Researcher: The target is the flagellar FliJ protein from Nitrospira.

Target sequence: MSLDSIRKVHAQTVEVLMMELSDIVHTLARREEQYRSMEIQIQRDAEAYAQQTGQGMTIEELLEWQGKMSAQRDALQEVRVSIDRTTGLWQQTQERLLQARQECKLLERVAERRKTAVRAVMARREQRETDEAAHRQVSIRGDGES

Starting minibinder sequence: MSEEGKARYREAMDEWLDKMEESHNEMREASEELERKLDEAGASEEQREAARWKLFQAAKKVFLELVEELKRIKAMGEE

Modeller: All structures and binding effects here are computed predictions, not measurements.

Researcher: What does E21M/F56V do to the starting binder?

Modeller: That mutant ranks far lower. Binder E21 lies against target L98 and forms a salt bridge with R101, while binder F56 rests on target T87 and W90. The mutant cannot be placed reliably. Losing the charge or the ring could each matter, and the starting design remains our template.

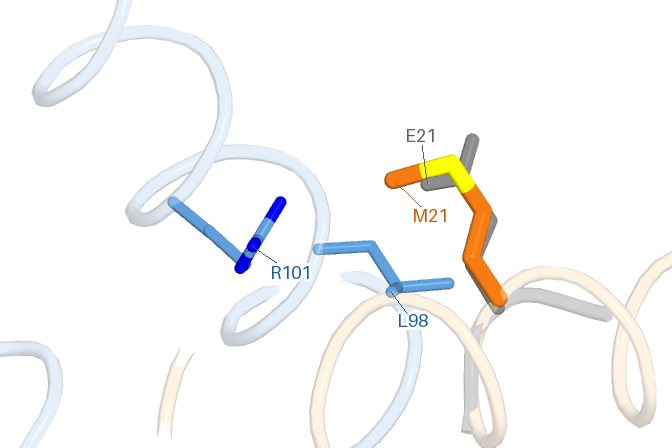
Binder substitution E21M is shown near target L98 and R101, with the old side chain gray, the new one orange and target residues blue. The close-ups each come from a single predicted structure, whose polar contacts are dashed; some don't hold up in repeat predictions, and the text doesn't count them.

Researcher: And D18L/A59S?

Modeller: It is predicted to bind more weakly. In the template, D18 pairs with target R101, and A59 only grazes target W90. Leucine cannot keep that salt bridge, which may explain the decline, but the mutant's binding mode is uncertain and the two effects cannot be separated.

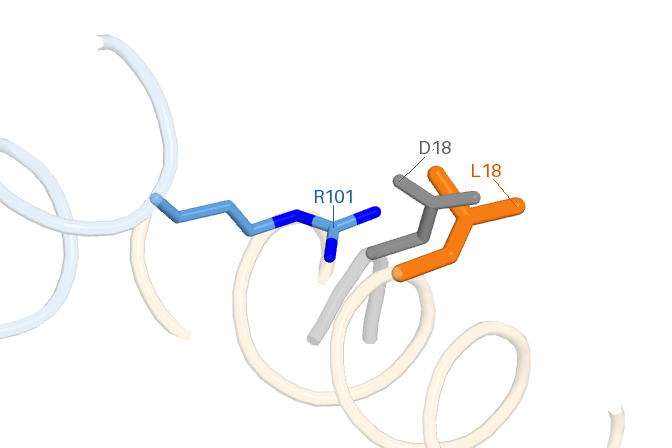
Binder substitution D18L is shown beside target R101.

Researcher: How about L17F/M20L, both in the binder's first helix?

Modeller: This mutant ranks far higher and becomes the template. F17 keeps leucine's contacts with target L97 and R101 and also reaches M18. L20 retains methionine's contacts with target L97 and L98 and adds Q94. Nearby, binder W16 moves from target M18 to L97, and binder D14 and D18 lose their polar links to target R101. The pair plausibly fits this largely hydrophobic patch better, though neither substitution can take the credit alone.

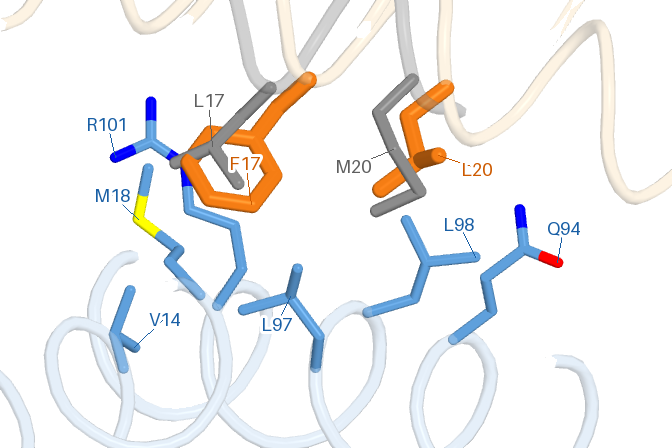
Binder substitutions L17F/M20L are shown among target V14, M18, Q94, L97, L98 and R101.

Researcher: What happens with F17D/L20I at those same positions?

Modeller: The pair is predicted to be severely damaging. No dependable bound arrangement emerges. Aspartate puts a short, charged group where the ring meets target M18 and L97, and burying a charge there is probably costly. Isoleucine branches closer to the backbone than leucine and may contribute too.

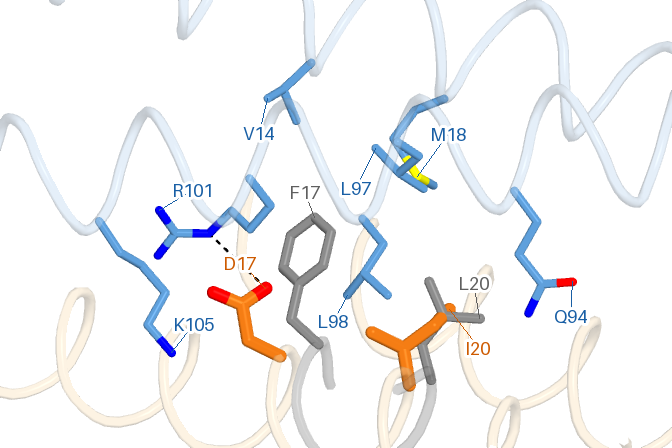
Binder substitutions F17D/L20I are shown with target M18, Q94, L97, L98 and R101.

Researcher: What about F63T, in the second helix?

Modeller: It outperforms the template in silico and is carried forward. F63 touches target L21, V25, W90 and Q94, whereas threonine keeps only V25 and W90. Elsewhere, binder L20 reaches target L21, and binder H24 and E68 gain hydrogen bonds to target Q94 and H26, respectively. The benefit may come from these adjustments around the site, so it could depend on the neighbouring residues.

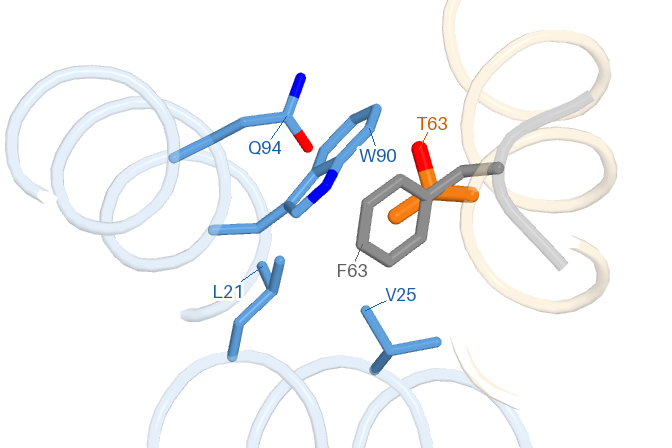
Binder substitution F63T is shown with target L21, V25, W90 and Q94.

Researcher: How does F56Y fare?

Modeller: It ranks about the same, so the template keeps F56. Either ring lies against target T87, and the added hydroxyl finds no evident partner.

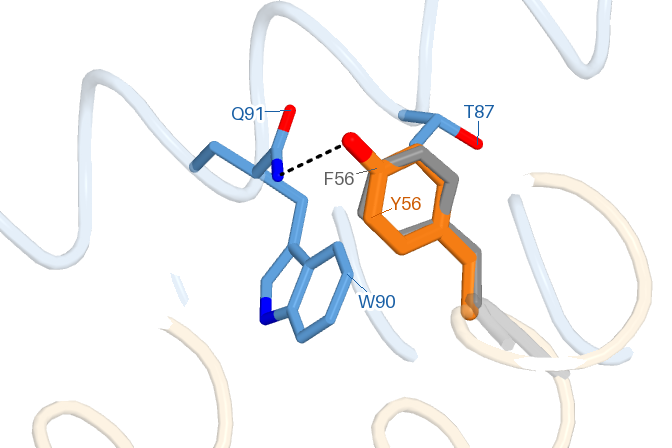
Binder substitution F56Y is shown near target T87, W90 and Q91.

Researcher: And two tyrosines, F17Y/L64Y?

Modeller: They are predicted to be tolerated, with no gain to carry forward. Y17 holds target L97 and R101 but loses the template's contacts with V14 and M18. Y64 keeps leucine's contact with target V25, adds A29 and hydrogen-bonds to E32. Gains on one helix might offset losses on the other.

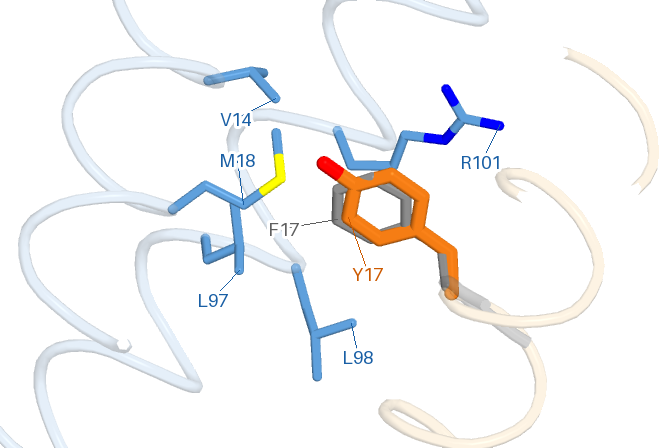
Binder substitution F17Y is shown with target V14, M18, L97 and R101.

Researcher: What does W53R do?

Modeller: The ranking hardly moves, and W53 stays. Tryptophan spans target Y35, R80 and I83, while arginine touches only R80, bringing like charges together. Binder F56 gains a contact with target W90, but the contacts do not fully explain the tolerance.

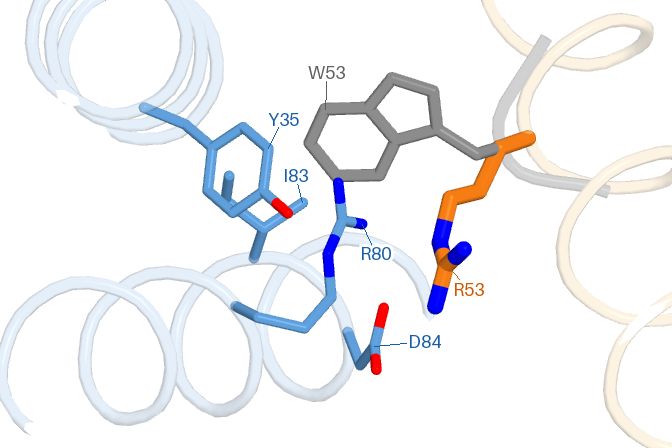
Binder substitution W53R is shown beside target Y35, R80, I83 and D84.

Researcher: What if it is combined with leucine at 17, as F17L/W53R?

Modeller: Predicted binding is then much weaker. L17 still meets target M18, L97 and R101 but does not reach V14, and R53 has no stable partner. Binder D18 and E21 regain salt bridges to target R101 without rescuing the mutant. Since W53R alone is tolerated, losing the F17 ring is the likely cause, although the substitutions may interact.

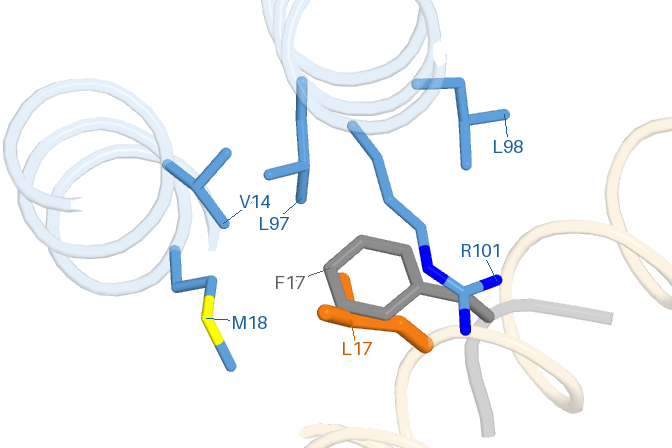
Binder substitution F17L is shown with target V14, M18, L97 and R101.

Researcher: How does E68W compare with the template?

Modeller: It ranks about level and is not adopted. Glutamate's hydrogen bond to target H26 gives way to a glancing contact from tryptophan, which suggests that this bond is dispensable.

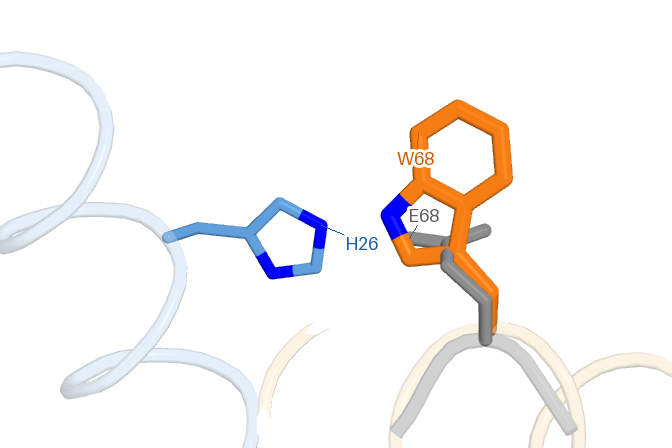
Binder substitution E68W is shown next to target H26.

Researcher: And W16M/L20Y?

Modeller: That mutant underperforms badly in silico. W16 lies on target L97, whereas M16 turns to M18. Y20 keeps target L97 and L98 and hydrogen-bonds to Q94, but loses L21. The binder shifts, and its H24 loses the hydrogen bond to target Q94. Tyrosine may be too bulky for leucine's place, though removing tryptophan could also be responsible.

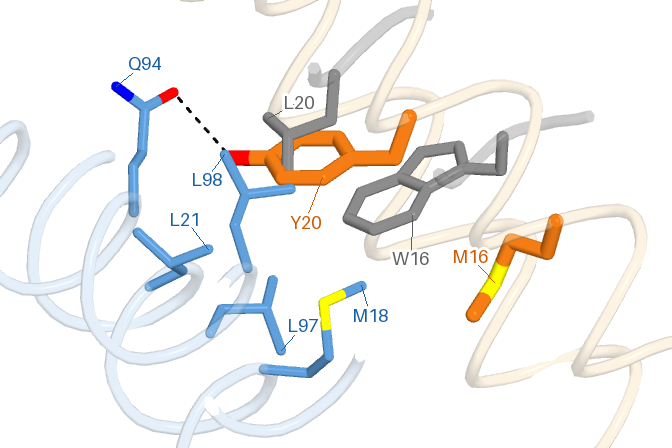
Binder substitutions W16M/L20Y are shown among target M18, L21, Q94, L97 and L98.

Researcher: What is the prediction for F17S/K74Y?

Modeller: It ranks far below the template. There is no trustworthy complex to inspect, but serine is too small to cover target V14, M18, L97 and R101 as F17 does, and tyrosine cannot replace K74's salt bridge to target E15. The result fits a need for the ring at 17 without isolating it.

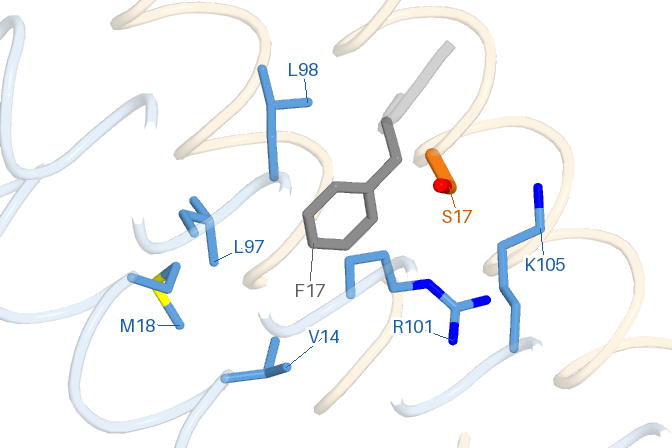
Binder substitution F17S is shown with target V14, M18, L97, R101 and K105.

Researcher: What about L64F alone?

Modeller: Predicted binding is essentially unchanged, so L64 remains. Phenylalanine keeps the contact with target V25 and extends to A29. There seems to be room for a ring here, but little reward.

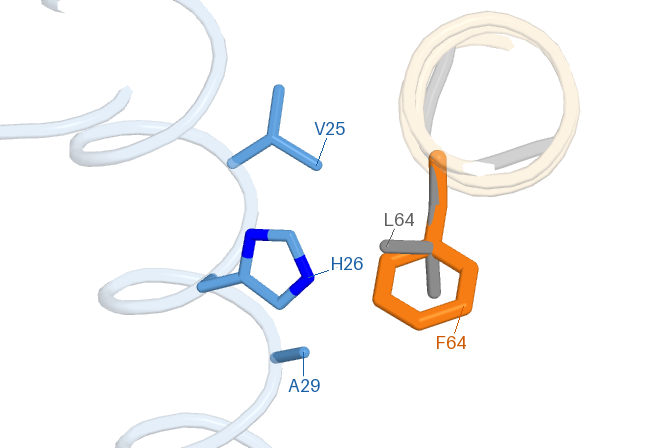
Binder substitution L64F is shown near target V25, H26 and A29.

Researcher: And F17Y/V67S?

Modeller: This combination is predicted to be highly damaging. Its position on the target is unresolved. In the template, V67 sits against target S22 and V25, and serine would offer less nonpolar surface there. Because F17Y is tolerated alongside L64Y, suspicion falls on V67S, although Y64 could be masking a cost of Y17 in that earlier mutant.

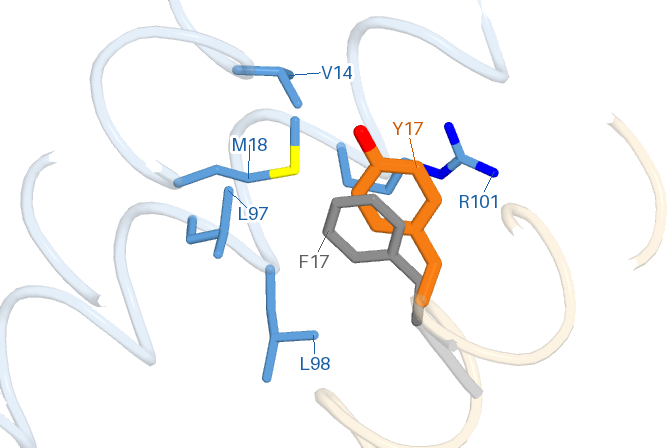
Binder substitution F17Y, laid onto the template's pose, is shown with target V14, M18, L97 and R101.

Researcher: How does M27F/K60R do?

Modeller: It performs much like the template in silico, and neither substitution is kept. M27 only brushes target Q91, while F27 makes fuller contact. R60 preserves lysine's contact with target L28 and its salt bridge to E32, but gives up T87 and W90. These changes may balance, or each may matter little.

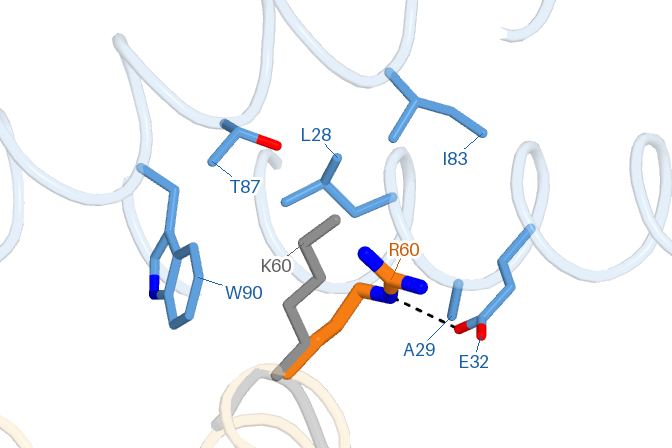
Binder substitution K60R is shown with target L28, E32, T87 and W90.

Researcher: And M27Y/K60L at the same sites?

Modeller: That mutant is predicted to bind more tightly and becomes the template. Y27 lies against target W90 as well as Q91. L60 loses lysine's salt bridge to target E32 and hydrogen bond to T87, yet fits against L28, E32 and W90. Binder H24 gains a hydrogen bond to target Q91, and binder W53 and F56 reach target E32 and L28, respectively. Better packing around target W90 may outweigh the lost polar bonds, but the gain belongs to the pair.

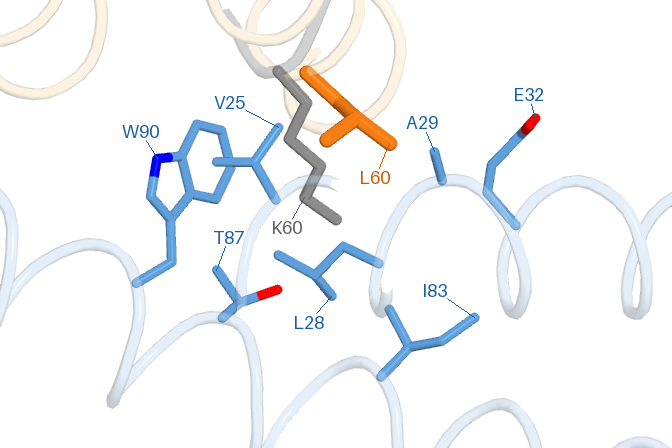
Binder substitution K60L is shown with target L28, E32, T87 and W90.

Researcher: What does M13E/L64Y do on that background?

Modeller: It leaves the ranking about where it is, and the template stands. M13 skims target M18 and R101, whereas E13 forms a salt bridge with R101 but also approaches the target's negatively charged E15, so attraction and repulsion may cancel. Y64 adds target H26 to leucine's contacts with V25 and A29, with no evident benefit.

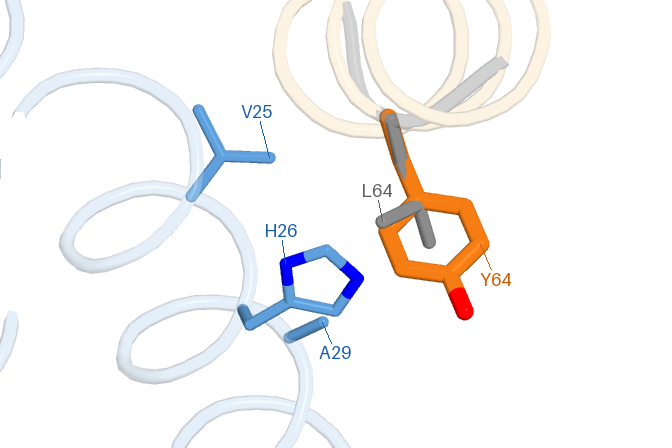
Binder substitution L64Y is shown beside target V25, H26 and A29.

Researcher: How about T63H?

Modeller: It is predicted to be tolerated but no better, so T63 stays. Histidine keeps target V25 and W90 and adds a hydrogen bond to Q94, while binder Y27 loses its contact with target W90. That may be an even trade.

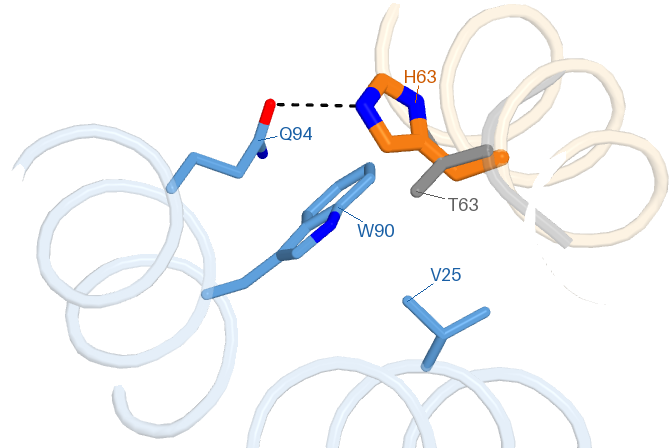
Binder substitution T63H is shown with target V25, W90 and Q94.

Researcher: And E21I/T63F?

Modeller: This mutant ranks alongside the template and does not replace it. I21 touches target L98 just as glutamate does. F63 keeps target W90 and exchanges V25 for Q94, while binder H24 loses its links to target Q91, Q94 and E95. Threonine's earlier advantage is not apparent here. I21 may compensate, or Y27 and L60 may alter what position 63 needs, and the contacts do not settle which.

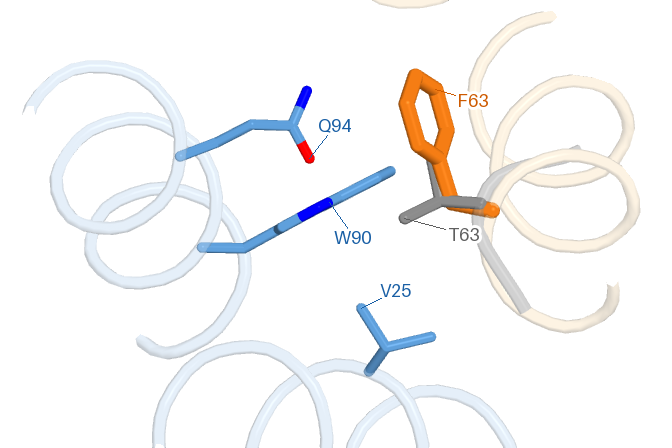
Binder substitution T63F is shown near target V25, W90 and Q94.

Researcher: Which design is best overall?

Modeller: The one carrying L17F/M20L/M27Y/K60L/F63T, which ranks far higher than the start and has a confidently predicted interface.

Its sequence is: MSEEGKARYREAMDEWFDKLEESHNEYREASEELERKLDEAGASEEQREAARWKLFQAALKVTLELVEELKRIKAMGEE

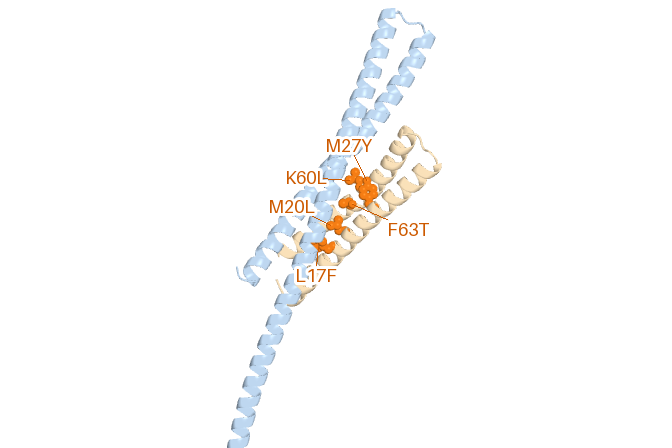
The whole final complex is shown with the target pale blue, the binder pale orange and side chains that differ from the start as orange spheres.

Researcher: What does this target want from a binder?

Modeller: The predictions favor well-fitted hydrophobic side chains along both binder helices. On the first, that means phenylalanine at 17, spanning target V14, M18, L97 and R101, and leucine at 20, against target L21, Q94, L97 and L98. Binder W16 and the hydrogen-bonding H24 flank them.

Around target W90, the favored combination is tyrosine at 27 with leucine at 60, plus threonine at 63, where histidine serves about as well. An aromatic ring at 56 and valine at 67 also seem worth keeping, although the evidence against smaller or more polar replacements comes from double mutants. Binder positions 53, 64 and 68 are more permissive.

The predictions argue against small, charged or aliphatic replacements for F17, and against changing W16 and L20 together to methionine and tyrosine. Salt bridges persist from binder D14 to target R101 and K105 and from binder K74 to target E15, but extra ones do not appear to make up for a poorer hydrophobic fit.